Scientist: This site on the DUF771 domain-containing protein mixes exposed hydrophobic side chains with an aspartate and open backbone groups. How can a minibinder cover the oily surface while giving the polar groups suitable partners?

The target sequence is: MKSQILRYPRLDEVLTVEETIREHSGEFKKKELWKRLPEKVLYQKYCRIIDYLSDTQKTAIDGEGKIGWIWNPELVKKYLKKPELIIR

The starting binder, 93 residues long, is: DEEIKKLVEEALKIGEKNKNSQFGIIIYAVAKKIEKLAKEAKTKDEFFDKLFELKKKLFKEERFLFRIIMQNLLKEFGGESEELREKLKELIQ

The two are predicted to dock like this:
């Protein structure tokens, strides 16, 4: 029971990590970002949150291990609907 | 310039490899903007000046993906000249 609670992050914890990544996009590696969270989250749970955000294409990791925010569905819709906007 | 042409071809390859995802659509769009700048620029220096200008104008999501493109270009071509290496490192910042 205790390990299942640690495995499944709460929505507010996910949103906190999400906002921290958006605010600091490209600034920190995974462990460094964890230390900057405004509220404590157990590291194993934080890692699951990071995997989720990557799997859903909200975040990516660059060649130096920095985590960045890449989710912009409205921009994607624009490019798919009007490919000429890419050139502009 | 053949060096710039190689950079653009690699950027487009990265975008095309990933274009079936939200991630890849934005990378491809950024790569196409880079291609356009290469066609507009008359010199290598002008091309890099235009890349710095583009970086400033991108949405933050595009800018992070632009950085990833630059990091891949540095990995592929950074050994060819110190000037190229320096320019790419500046764009990555």

Colleague: All structures and binding outcomes here are computed, and none is measured in a laboratory. Binder helix 2 lies against a hydrophobic patch around target V76, Y79 and L80. Helix 4 crosses the target's strands, placing binder F64 and L65 on target I70, and binder R67 and Q71 beside target D62. Each candidate is built on the current lead, the best design so far, and compared with it.

Scientist: What happens with K32→S and F64→W?

Colleague: The candidate ranks far lower and yields no reliable bound structure. Originally, binder K32 rests on target I86, while F64 fits among target G26, A60, D62, I67, G68 and I70. Tryptophan may be too bulky there, but its effect cannot be separated from the serine's.

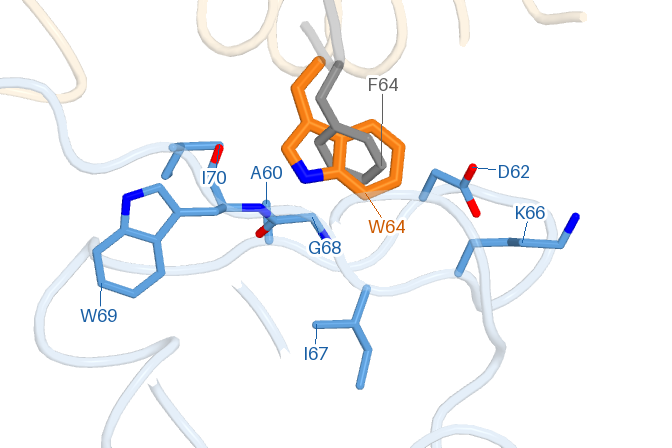
Binder F64→W near target A60, D62 and I70, with the old side chain gray, the new one orange and target residues blue. Each close-up shows one of several predicted models, with close polar atoms joined by dashes; the discussion ignores those that don't recur across predictions.

Scientist: And S21→G with F23→L?

Colleague: The ranking is essentially unchanged, so neither is kept. Binder loop position 21 only grazes target Q57 either way. Leucine at 23 retains the backbone hydrogen bond to target Q57 and the packing on I70, while trading contact with A60 for Q57, which suggests the aromatic ring is dispensable.

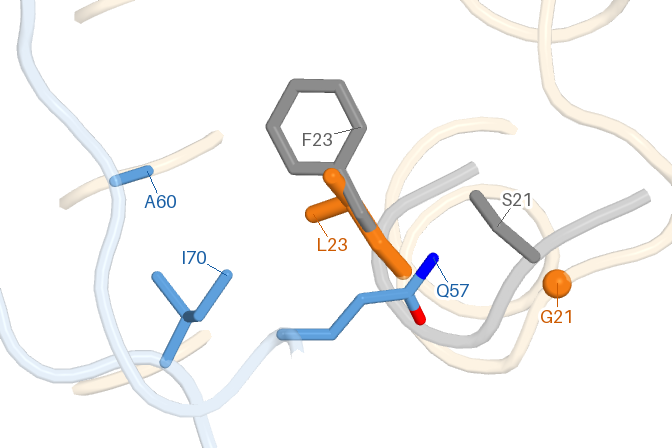
Binder F23→L and S21→G beside target Q57, A60 and I70.

Scientist: How about S21→Q and K36→F?

Colleague: Together they are predicted to destabilize the complex. Binder Q21 still hardly reaches target Q57. Where the lysine brushes target I87, F36 packs against I87 and R88, and binder K33 gains a hydrogen bond to the R88 backbone. These added contacts do not explain the decline.

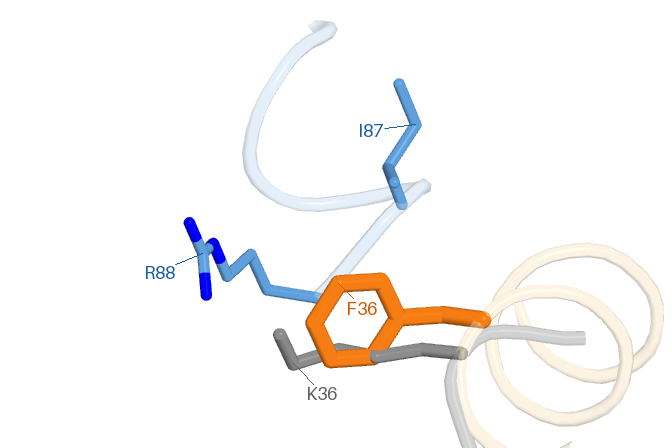
Binder K36→F beside target I87 and R88.

Scientist: What do E62→K and L65→F do in helix 4?

Colleague: This is expected to be a much weaker binder, and it cannot be placed on the target with confidence. In the current lead, E62 touches target L75 and hydrogen-bonds to Y79, while binder L65 meets target I70. Lysine cannot accept that hydrogen bond, and phenylalanine may crowd the interface; either could be responsible.

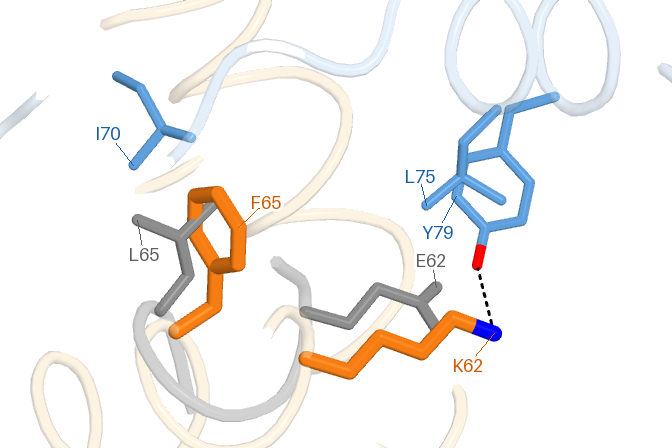
Binder E62→K and L65→F with target I70, L75 and Y79.

Scientist: And L65→S alone?

Colleague: It ranks far lower, leaving the starting design as the current lead. Leucine covers target I70, whereas the small, polar serine makes no lasting contact. Since nothing else changes, the loss of hydrophobic packing here is the likely cause.

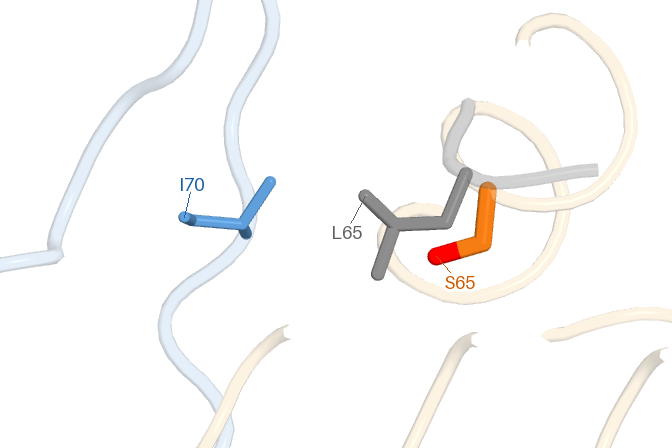
Binder L65→S beside target I70.

Scientist: What about F59→M, in the loop before helix 4?

Colleague: It is predicted to stabilize the complex, and the candidate becomes the current lead. Both side chains touch target L75. Elsewhere, binder I26 gains contact with L75, binder E16 and Y28 reach target I87, and binder F23 loses its backbone hydrogen bond to target Q57. Flexible methionine may let this design settle differently.

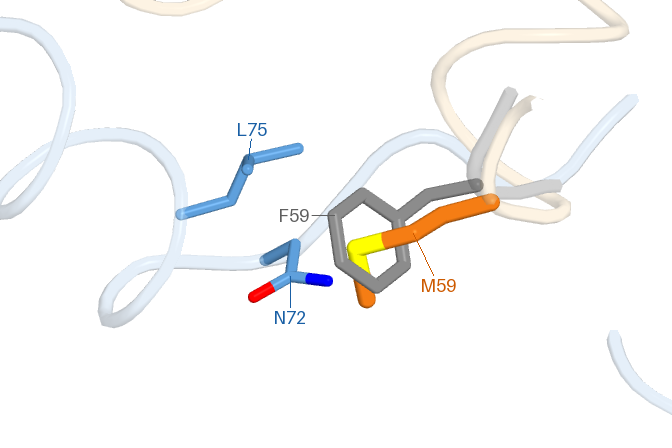
Binder F59→M near target N72 and L75.

Scientist: How does M59→D with Q71→E fare?

Colleague: It ranks lower, so M59 and Q71 stay. Aspartate gives up most of the contact with target L75. Binder E71 keeps the hydrogen bond to the target G63 backbone, but replaces glutamine's bond to target D62 with a close approach of negative charges. Both lost packing and repulsion plausibly contribute.

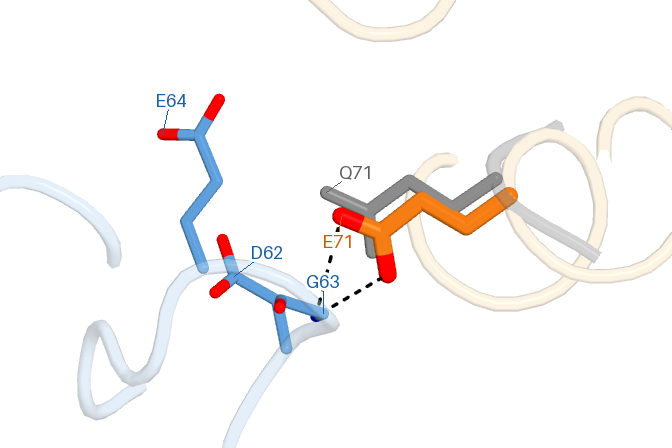
Binder Q71→E beside target D62, G63 and E64.

Scientist: Suppose helix 2 takes I25→W, I26→K, Y28→H and K32→L.

Colleague: That set is predicted to destabilize the complex severely. Binder position 25 shifts from target V76 and L80 to Y79 and I86. Binder position 26 leaves target L75 and V76 to hydrogen-bond with the I70 backbone. Binder H28 keeps target I87 but loses L85, which position 32 still touches. With binder Q22 also leaving target V76, uncovering that hydrophobic patch is a reasonable explanation.

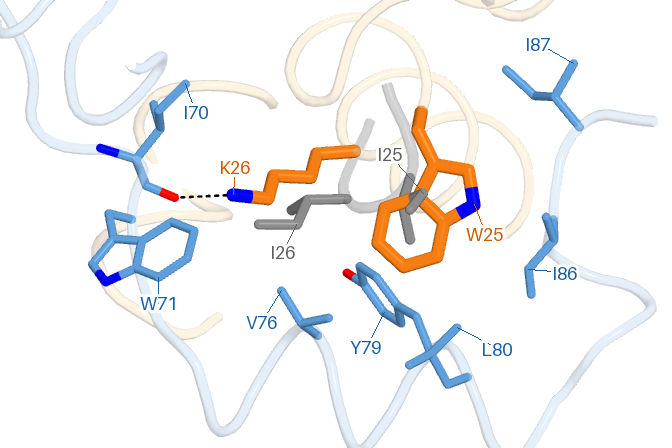
Binder I25→W and I26→K among target I70, V76, Y79, L80 and I86.

Scientist: What comes of E16→L, I26→T, E61→Q and Q71→I?

Colleague: A weaker binder is expected, and the current lead stands. Binder L16 still touches target I87, while T26 keeps target V76 but loses L75. Binder Q61 hydrogen-bonds to the target W71 backbone instead of N72. Binder I71 lies against target D62, G63 and E64 without glutamine's hydrogen bonds. Reduced packing and poorer polar pairing could share the cost.

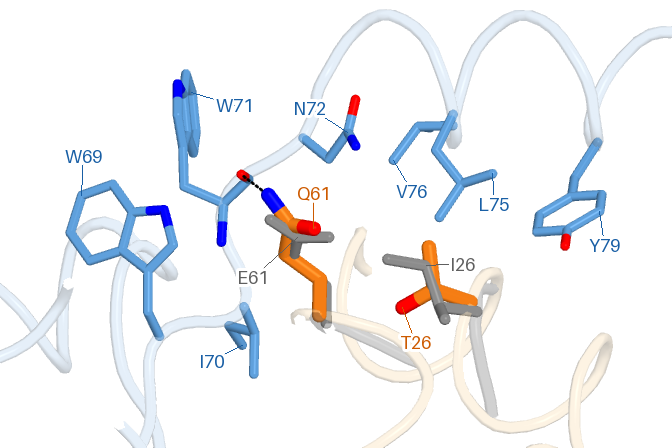
Binder E61→Q and I26→T near target W71, N72, L75 and V76.

Scientist: And F23→P with K60→R?

Colleague: This candidate ranks higher, and both mutations carry forward. Binder P23 contacts target Q57 and I70 in place of A60 and I70, while binder Q22 loses its backbone bond to Q57. Binder R60 keeps lysine's contact with target S25 and hydrogen bond to the R22 backbone, and adds packing against R22. Proline often suits a helix's first turn, and arginine offers a broader surface, so either might help.

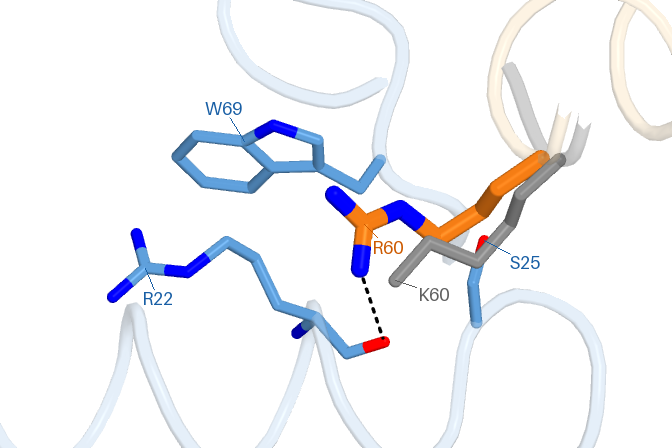
Binder K60→R beside target R22, S25 and W69.

Scientist: What about K19→P, I27→K, K36→L and T43→N?

Colleague: The result is expected to be a stronger binder and becomes the current lead. In the loop before helix 2, P19 reaches target I87, where lysine has no stable contact, and binder E16 regains contact with I87. The other mutated positions make no steady target contact before or after. Proline may stiffen the loop usefully, but indirect effects from the others remain possible.

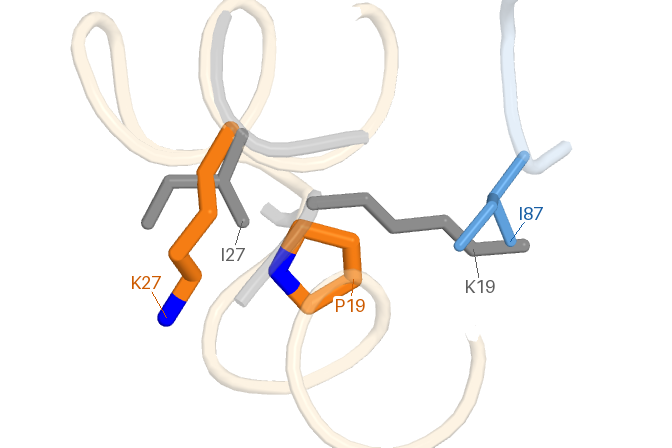
Binder K19→P and I27→K, shown with target I87.

Scientist: How do F64→Y and Q71→E turn out?

Colleague: The pair ranks lower and is dropped. Tyrosine preserves the ring's packing and adds hydrogen bonds to the backbone of target A60, D62 and K66. However, binder E71 again puts negative charge beside D62, and binder R60 loses its bond to target R22. Repulsion may outweigh the new bonds, though tyrosine's own effect is unknown.

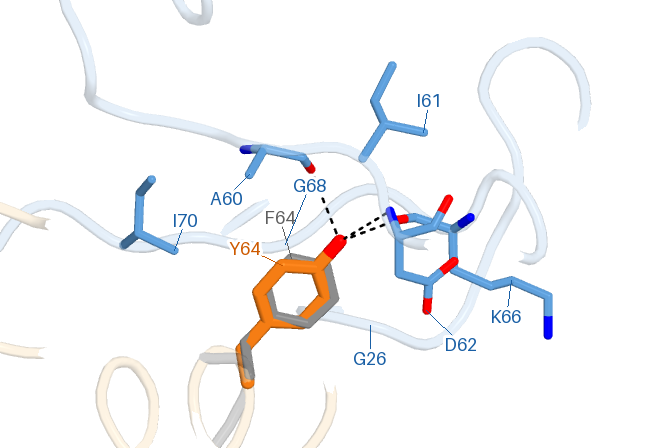
Binder F64→Y among target G26, A60, D62 and K66.

Scientist: What if M59→F restores the original residue?

Colleague: Predicted stability is about the same, and methionine stays. Either side chain rests on target L75. Methionine's earlier advantage therefore seems to depend on the surrounding sequence.

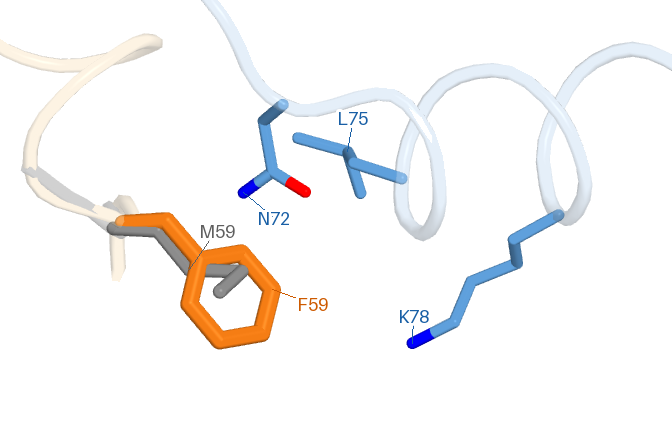
Binder M59→F near target N72, L75 and K78.

Scientist: And E16→R, I26→L, E61→K and E62→Q?

Colleague: They are predicted to destabilize the complex greatly, leaving no dependable binding arrangement. In the current lead, E16 touches target I87 and I26 touches target L75 and V76. Binder E61 lies on target W69 and I70 and hydrogen-bonds to N72, while binder E62 bonds to target Y79. Replacing these glutamates makes the binder much more positive and may disrupt those bonds, but no single mutation is isolated.

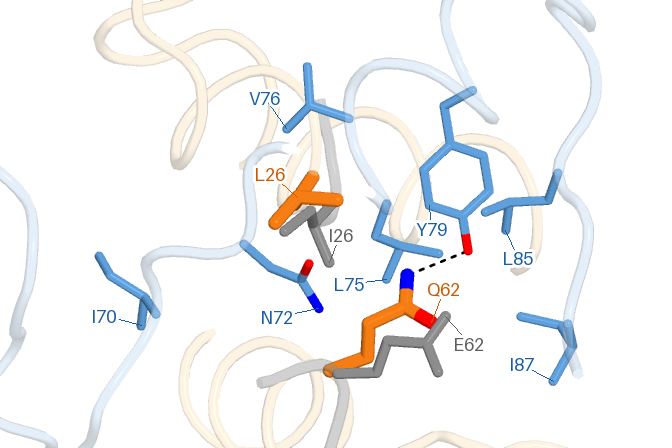
Binder I26→L and E62→Q near target L75, V76 and Y79.

Scientist: What follows from K32→L and R60→D?

Colleague: The candidate ranks lower. Binder position 32 moves from target L85 to I86, and binder Y28 loses target L85 and I87. Binder D60 retains none of arginine's contacts with target R22, S25 and W69. Aspartate is short and its side chain cannot donate a hydrogen bond to the backbone, which probably contributes.

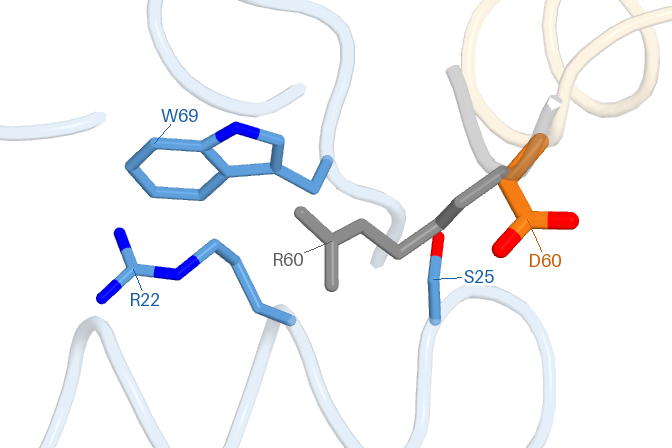
Binder R60→D with target R22, S25 and W69.

Scientist: How about E16→K and S21→E?

Colleague: This is expected to be a weaker binder, so neither is retained. Binder E21 turns a glancing contact with target Q57 into a hydrogen bond, but K16 loses target I87, and binder R67 packs less against target D62. Lysine may also be unwelcome near the positive target R88, though that is only an inference.

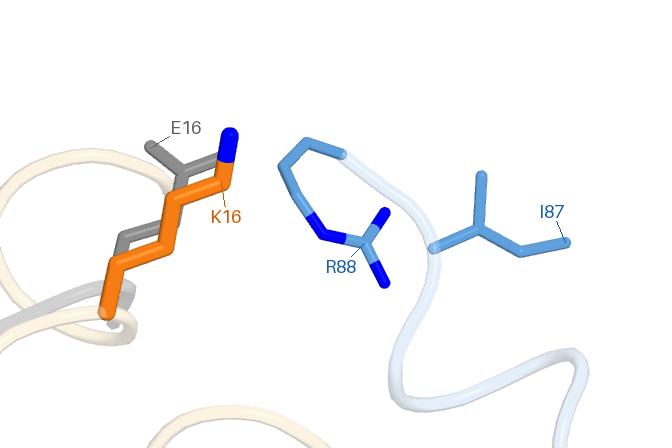
Binder E16→K near target I87 and R88.

Scientist: What happens with Q22→I, I26→L, Y28→M and R67→L?

Colleague: The candidate ranks about level with the current lead, which stays. Binder I22 adds target P73 to W71 and V76, and binder L26 adds target Y79 to L75 and V76. Meanwhile, binder M28 loses target L85 and I87, and L67 gives up the salt bridge to target D62 and the hydrogen bond to the G26 backbone. The gains and losses may cancel.

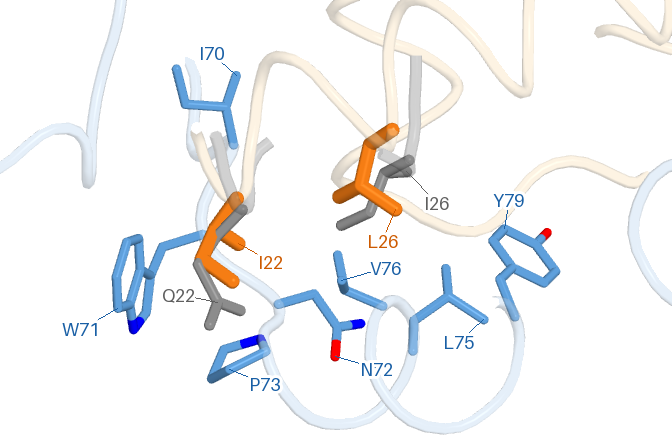
Binder I26→L and Q22→I among target W71, P73, L75, V76 and Y79.

Scientist: And A29→Y?

Colleague: The ranking hardly moves, and alanine remains. Tyrosine keeps the contact with target Y79 and extends to P83 and I87. However, binder E16 and Y28 lose I87, and Y28 also loses target L85, so the larger ring seems mainly to take over surface from other binder residues.

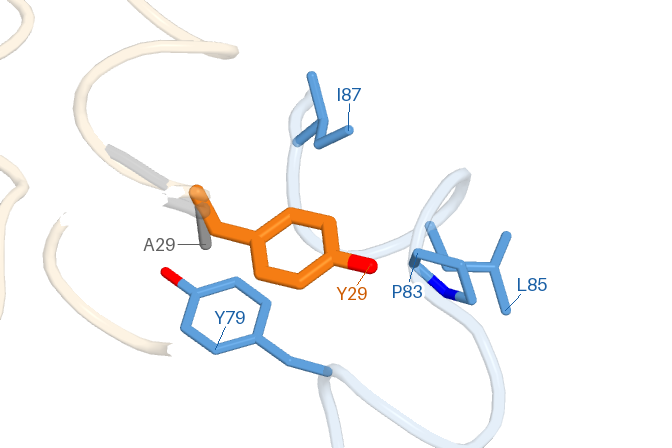
Binder A29→Y beside target Y79, P83, L85 and I87.

Scientist: Which design is best overall?

Colleague: The one carrying K19→P, F23→P, I27→K, K36→L, T43→N, F59→M and K60→R. It ranks far higher than the start, and its interface is predicted with confidence.

Its sequence is: DEEIKKLVEEALKIGEKNPNSQPGIIKYAVAKKIELLAKEAKNKDEFFDKLFELKKKLMREERFLFRIIMQNLLKEFGGESEELREKLKELIQ

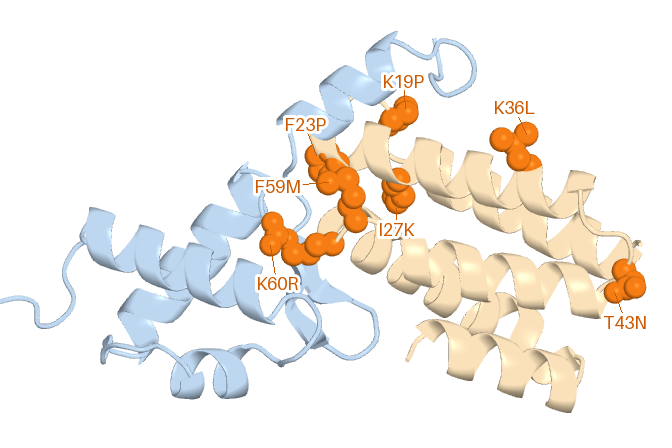
The whole final complex, with the target pale blue, the binder pale orange and side chains that differ from the start as orange spheres.

Scientist: So what does this target want from a binder?

Colleague: The predictions favor a hydrophobic centre. The clearest case is binder L65 on target I70. Binder I25 and I26 cover target L75, V76 and L80, methionine or phenylalanine at binder position 59 meets L75, and binder F64 lies against the target's strands. At the edge, they favor the combinations that put binder P19 on target I87 and binder P23 on target Q57 and I70.

Around that centre, they favor matched polar groups: a long hydrogen-bond donor at binder position 60 for the target R22 backbone, glutamates at 61 and 62 for target N72 and Y79, and neutral glutamine at 71 for target D62 and G63. The salt bridge from binder R67 appears replaceable when packing grows elsewhere.

They disfavor serine at binder position 65 and, with less certainty because the mutations come in groups, acidic residues at 59, 60 or 71, lysine at 61 or 62, positive charge at 16, polar residues at 26, and extra bulk at 25, 64 or 65. Added contacts alone do not ensure a higher ranking, so weigh each against what it displaces.